User: The target is the bacterial aminoglycoside N(6')-acetyltransferase type 1: MIVRRAERKDKEDWAKLRNALWPDELSAHKLDIESFFDLSSVHIVEVFVLDNENDEVVGFIELNIRSHAEGIDARGVPYVEGWFIDSEYRGKGFGKLLLRQAESWAQRQGYQWLASDSDINNHASIACHKAVGFTEMARNVCFAKNLRLHQELKD

The starting design is a 66-residue minibinder: NRRRNADGTYGYMSKAEVESAKPGRQRLRDLVAEQEANGVEDIDLEALQREVLRAIFAALDEYEAQ

Co-folded model of the target and the binder:
């Protein structure tokens, strides 16, 4: 089991893992992955993969450097955009190996912080972040008002 | 970690961040292509990315100060 930079040969495995994390069209994930290798991705600046040493990628961590992050008074913050381990490989500390690689990547570039986020209802992700040393900075509640619903009451 | 935004990304980035990142990615590609044309064999992608991002963030700071 090794952690290494993503390579073009990883596209199929990476796309499937991405789709397990963010359900969508597999083709949409492949386009995002292609944009990363073409240096045109707006949200992925680095990716590390978990290689089972049997020509199979079984986890990944996608990294960005965002202009800001919640609770951090700095311009330019390394950011975990995605962090996923295939279900058969969970509970063995492999997610931490990916995170340690991301930390090393941020530290060698001189950054003080590594930031991330989770859905407020994703209790497993929240617990995992805290277990590896992230501090919760904020929670957000989003509101919307549908201005057309009260004008047209038709079921 | 389950959402696709209207701009095709997963997670949250402001529209300003997305639009400012596009010229930076083009500049990075141009710098890489220039080094390749000059015969540089081991391009330090992290260093080039860092220089491009430094310029983008400085421009954002200047814009927001107005």
């Amino acid at each position: 089991m090794i952690v290494r930079r993503a390579e073009r040969k990883d596209k199929e495995d990476w796309a499937k893992l991405r789709n397990a994390l963010w359900p969508d069209e597999l083709s949409a994930h492949k386009l995002d992955i292609e944009s990363f290798f073409d240096l045109s991705s707006v949200h992925i600046v680095e990716v590390f993969v978990l290689d089972n040493e049997n020509d199979e990628v079984v986890g990944f961590i996608e990294l960005n450097i965002r202009s800001h992050a919640e609770g951090i008074d700095a311009r330019g913050v390394p950011y975990v955009e995605g962090w996923f381990i295939d279900s058969e490989y969970r509970g063995k500390g492999f997610g931490k190996l990916l995170l340690r690689q991301a930390e090393s990547w941020a530290q060698r570039q001189g950054y003080q912080w590594l930031a991330s986020d989770s859905d407020i209802n994703n209790h497993a992700s929240i617990a995992c972040h805290k277990a590896v040393g992230f501090t919760e900075m904020a929670r957000n509640v989003c509101f919307a008002k549908n201005l057309r619903l009260h004008q047209e009451l038709k079921d | 970690n389950r959402r696709r935004n209207a701009d095709g990304t997963y997670g949250y980035m402001s529209k300003a961040e997305v639009e400012s990142a596009k010229p930076g990615r083009q500049r990075l590609r141009d710098l890489v292509a220039e080094q390749e044309a000059n015969g540089v064999e081991d391009i330090d992608l992290e260093a080039l990315q860092r220089e491009v991002l430094r310029a983008i963030f400085a421009a954002l700071d200047e814009y927001e100060a107005q």

How does it sit?

Advisor: Its N-terminal loop reaches target W22, D32 and H43. Helix 1 lies along target L39 to V42, and helix 2 covers target I65 to S67 and R75. All structures and binding changes here are computed, not measured. Each mutant builds on the best design so far, the incumbent, and is compared with it.

User: What does N1R/R2P/K22I do?

Advisor: In the binder, N1 has no steady partner, R2 forms a salt bridge with target D119, and K22 touches target V42. The mutant is predicted to bind more tightly and becomes the incumbent. The pose shifts, bringing R1 onto target W22 and P2, Y10 and Y12 onto target H43, while I22 only grazes target V42. Proline may organize the loop, though its effect is not isolated.

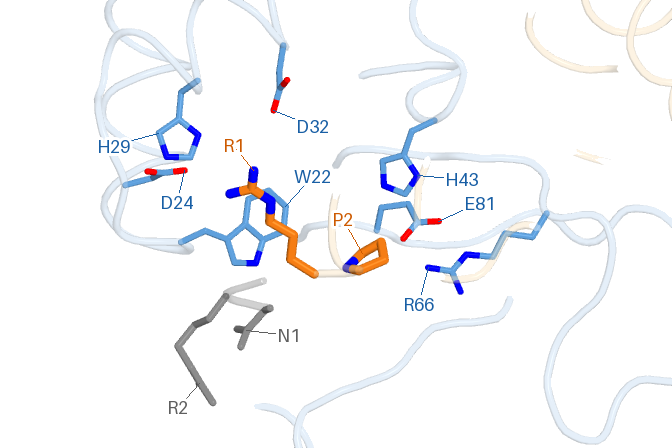
R2P and N1R near target W22 and H43, with the old binder overlaid on the new pose, old side chains gray, new ones orange and target residues blue. These views use one predicted model apiece and draw its polar contacts as dashes; the text follows the consensus of the predictions, so the two can differ.

User: And Y10S/E17Y/F57L?

Advisor: Y10 touches target V42 and H43, E17 hydrogen-bonds to target S67, and F57 rests between target I65 and R75. A large loss is predicted, with no reliable pose. Removing two aromatic rings and a polar contact may cost too much together.

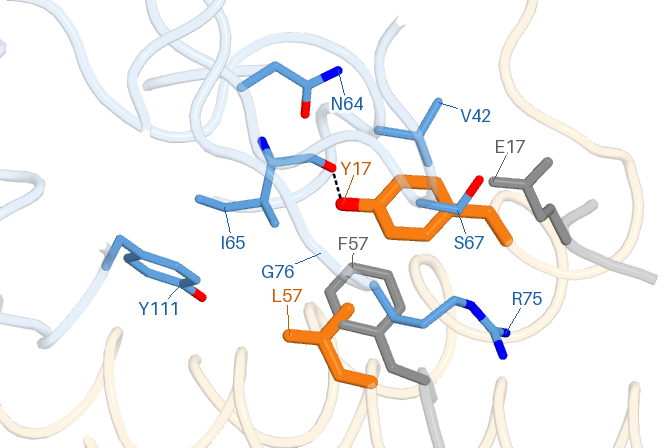
F57L and E17Y near target I65, S67 and R75.

User: What about Y12N/L53Y?

Advisor: Y12 hydrogen-bonds to target H43 and N64, and L53 in helix 2 touches target I65. The pair is predicted to weaken binding. In a shifted pose, N12 bonds to target R66 and Y53 adds target V45. P2 and Y10 leave target H43, suggesting that Y12 helps position the loop.

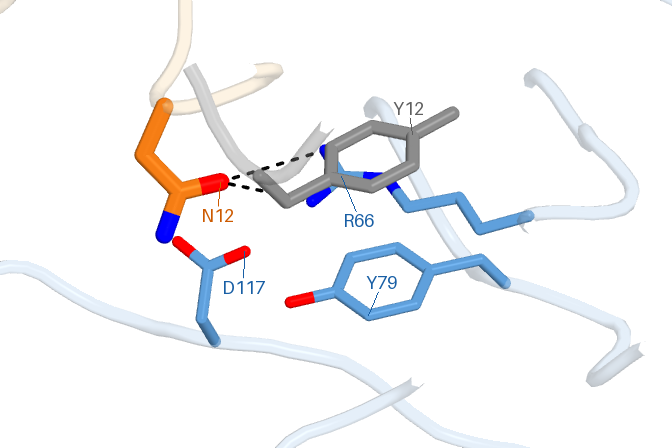
Y12N near target R66, Y79 and D117.

User: P23A/R25K?

Advisor: In helix 1, P23 has no lasting contact, while R25 lies along target S40 to V42. This is a predicted gain, and both mutations carry forward. K25 hydrogen-bonds to the backbone of target S41 and I44, and A23 stays free. Lysine may fit those carbonyls better, and replacing proline may steady the helix.

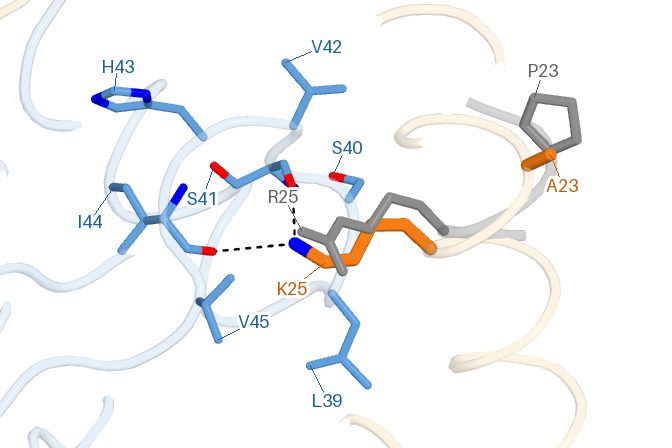
R25K and P23A with target L39 through V45.

User: How does R1Q/K25F fare?

Advisor: R1 touches target W22, and K25 holds those backbone bonds. The mutant is predicted to bind more weakly. Q1 adds a hydrogen bond to target R18, but F25 merely rests on target V42. The ring's inability to donate hydrogen bonds probably matters.

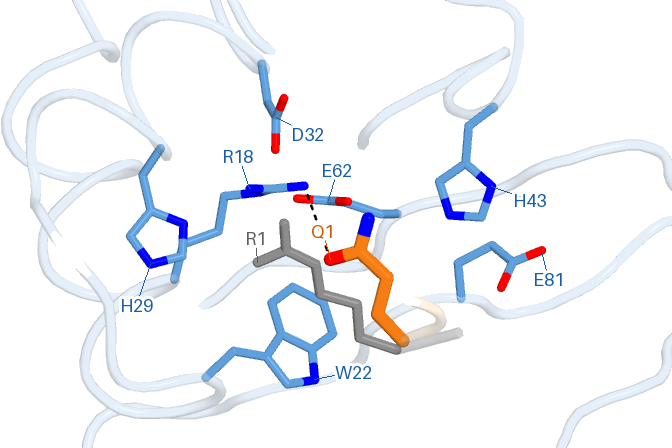
R1Q near target R18 and W22.

User: And K25A/E64W?

Advisor: K25 bonds to the target backbone, and E64 in helix 2 pairs with target R75. Predicted binding weakens. A25 touches target S40 and W64 lies against target R75, but this packing apparently cannot replace the hydrogen bonds and salt bridge.

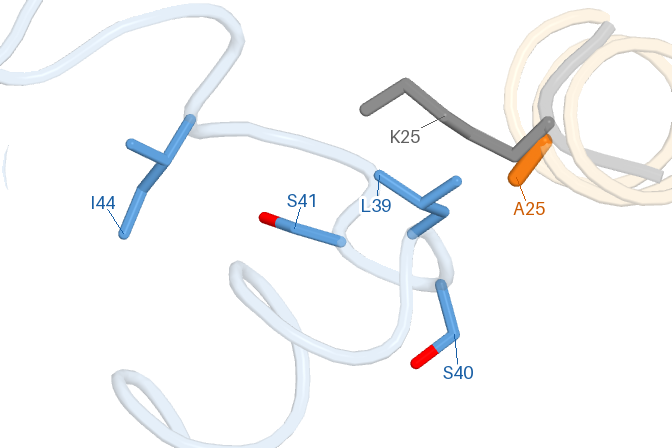
K25A near target S40, S41 and I44.

User: What about K25F alone?

Advisor: Besides its hydrogen bonds, K25 touches target L39 and S40. The predicted loss is large, leaving no dependable pose. This isolates position 25, where a slender hydrogen-bond donor seems needed.

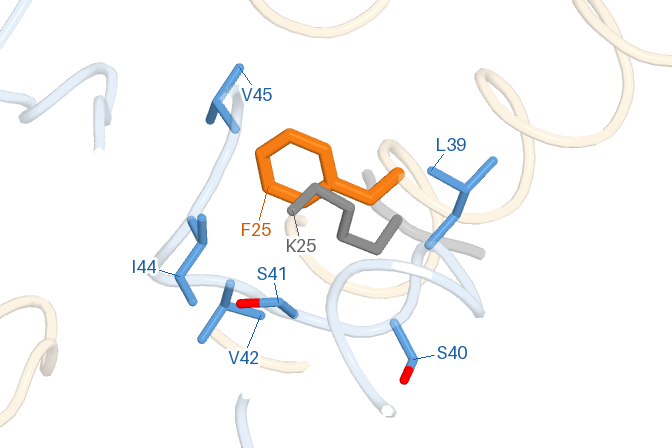
K25F near target S41, V42 and I44.

User: P2R?

Advisor: P2 sits against target H43. Restoring arginine is predicted to weaken binding. R2 reaches target W22 but nears the positive charge of target R66, so repulsion and a looser loop are plausible causes.

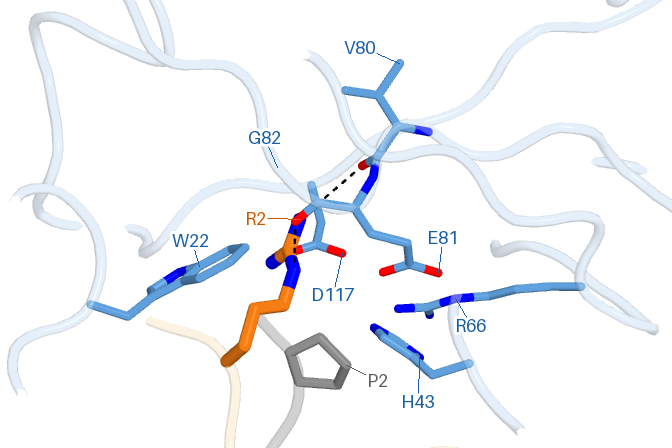
P2R near target W22, H43 and R66.

User: What does Q49V do?

Advisor: Q49 in helix 2 touches target V45 and hydrogen-bonds to its backbone. The mutant is predicted to bind far more weakly, and its placement is uncertain. Valine cannot make that bond, and its branching may also unsettle the helix.

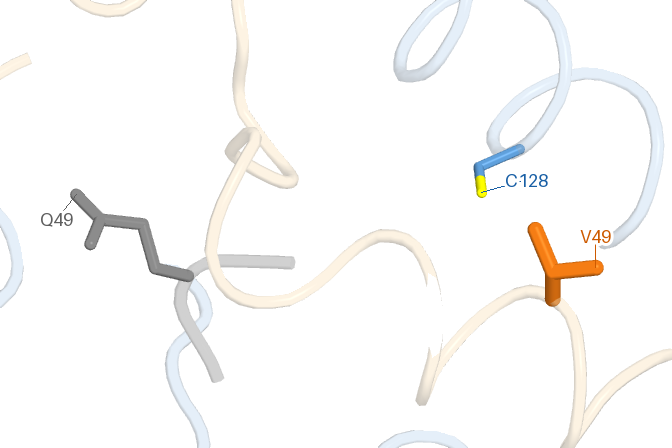
Q49V with target C128, the old binder overlaid on the new pose.

User: And R1Y/P2D/Y12I?

Advisor: R1 touches target W22, while P2 and Y12 meet target H43. The result is a predicted loss. The pose moves, Y1 reaching target W83 and C128, D2 meeting target L21, and I12 finding no steady partner. Losing Y12's hydrogen bonds may again displace the loop.

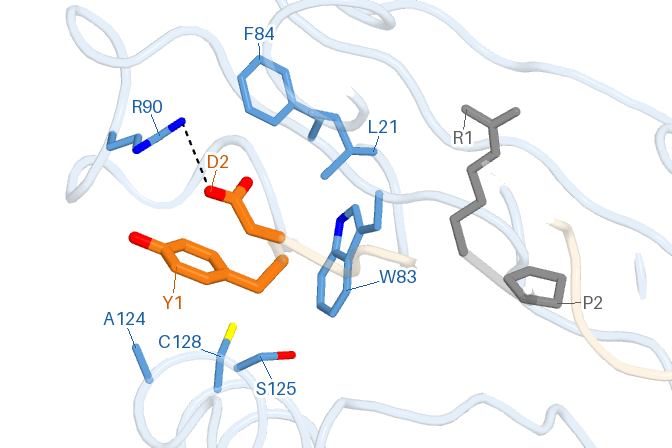
R1Y and P2D near target L21, W83 and C128.

User: R1S?

Advisor: R1 leans on target W22. Serine is predicted to strengthen binding and joins the incumbent. S1 keeps that same contact, so the contacts do not explain the gain.

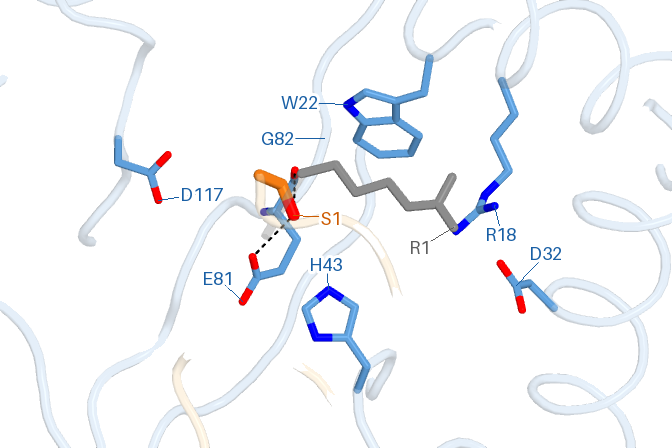
R1S near target R18, W22 and E81.

User: How about R29E?

Advisor: R29 in helix 1 lies against target L39 and hydrogen-bonds to its backbone. Reversing the charge brings a large predicted loss. E29 only brushes target D38, and K25 loses its bond to target I44. Glutamate cannot donate to a carbonyl, and the nearby aspartate probably repels it.

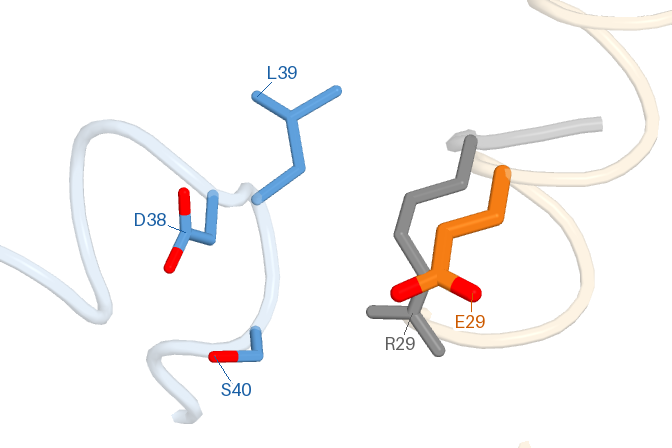
R29E near target D38, L39 and S40.

User: S1N/R4N/Q49L?

Advisor: S1 touches target W22, R4 forms a salt bridge with target D32, and Q49 bonds to target V45. Predicted binding weakens sharply, and no trustworthy pose emerges. The resemblance to Q49V points to position 49, though losing the salt bridge may contribute.

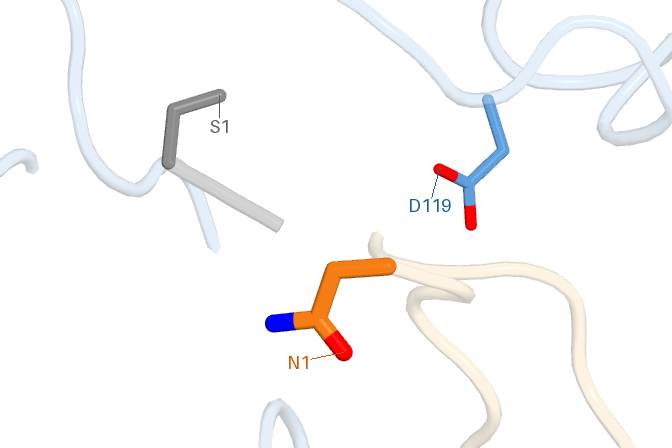
S1N with target D119, the old binder overlaid on the new pose.

User: What happens with L28K/L53N?

Advisor: L28 touches target L39, and L53 touches target I65. The mutant is predicted to bind much more weakly. K28 has no stable contact, N53 skims target I65 and Y111, and L45 leaves target L39. Polar side chains likely suit these hydrophobic patches poorly.

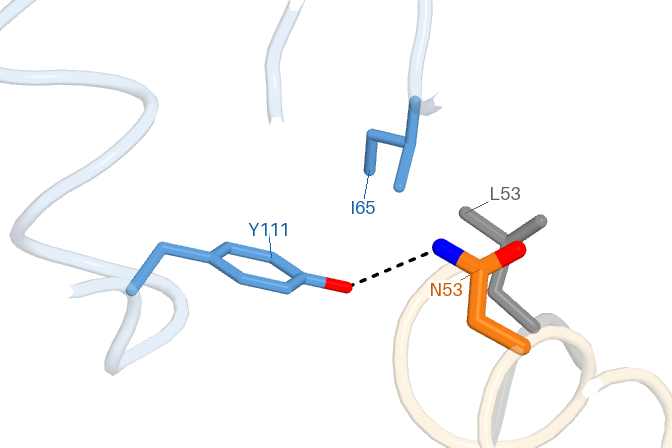
L53N near target I65 and Y111.

User: And Y10V/L45V?

Advisor: Y10 covers target V42 and H43, and L45 in helix 2 meets target L39. Predicted binding is essentially unchanged, so the incumbent stays. Both valines keep those contacts, although Y12 loses target H43. Smaller nonpolar side chains seem sufficient here.

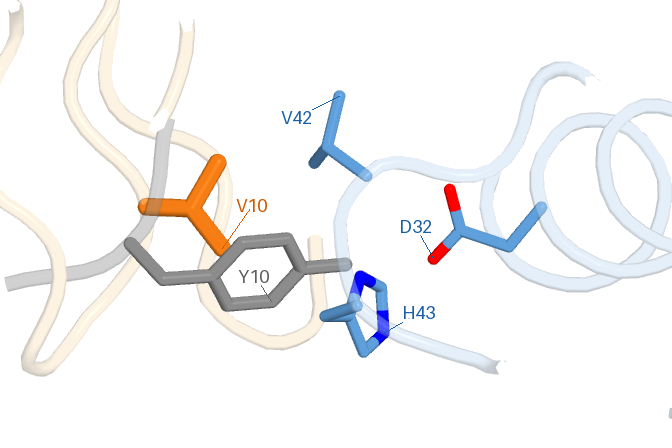
Y10V near target V42 and H43.

User: A21I/L53Y?

Advisor: A21 in helix 1 touches target V42, and L53 touches target I65. The pair is predicted to strengthen binding and carries forward. Both contacts persist, and Y53 adds target V45, so larger side chains may cover the hydrophobic surface better. Neither earns sole credit, but Y12N now looks the likelier cause of the Y12N/L53Y loss.

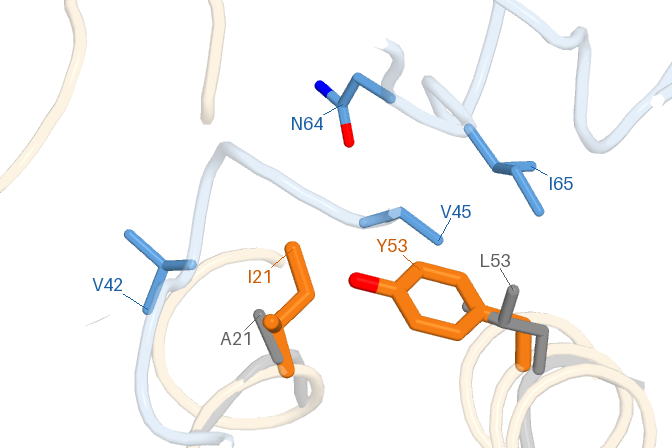
L53Y and A21I near target V42, V45 and I65.

User: What about S1D/R50M/Y53R?

Advisor: S1 touches target W22 and now bonds to the backbone of target E81. R50 meets target Q109, and Y53 spans target V45 and I65. This is a predicted loss. M50 keeps its contact, but D1 loses target E81 and R53 loses target V45. Either new charge may be a poor fit.

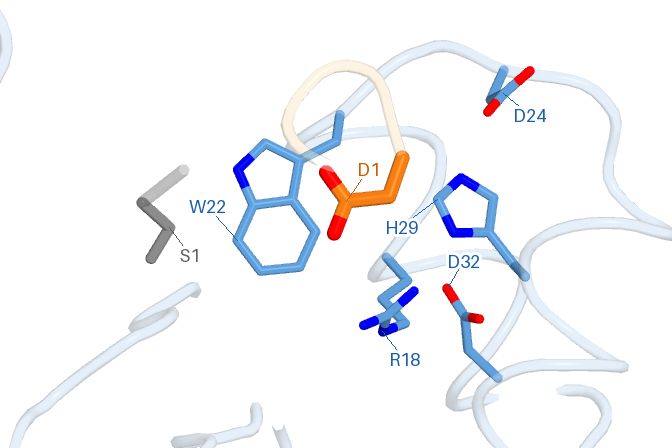
S1D near target R18, W22 and D24.

User: Which design is best overall?

Advisor: The one carrying N1S/R2P/A21I/K22I/P23A/R25K/L53Y, which has a confidently modelled interface and is predicted to bind far more tightly than the start: SPRRNADGTYGYMSKAEVESIIAGKQRLRDLVAEQEANGVEDIDLEALQREVYRAIFAALDEYEAQ

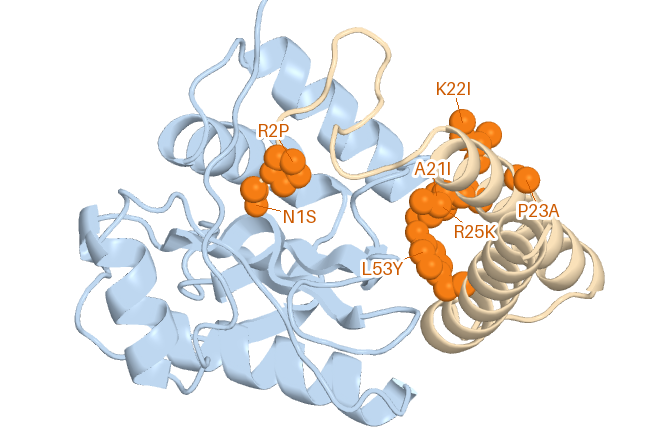
The final complex, target pale blue and binder pale orange, with side chains that differ from the start as orange spheres.

User: What does this target want from a binder?

Advisor: The predictions favor side chains that hydrogen-bond to its backbone: K25 to target S41 and I44, R29 to target L39, and Q49 to target V45. Single mutations support each. Around these, they favor hydrophobic cover, with I21 on target V42, L28 on target L39, and Y53 and F57 around target I65, though that evidence comes from combined mutations.

In the loop, they favor a small S1, a rigid P2 and Y12 against target H43. Salt bridges from R4 to target D32 and from D61 and E64 to target R75 remain in the best design, and positions 10 and 45 tolerate valine. The predictions argue against nonpolar residues at 25 or 49, glutamate at 29, arginine at 2 and, less certainly, charged or small polar residues at 28 and 53.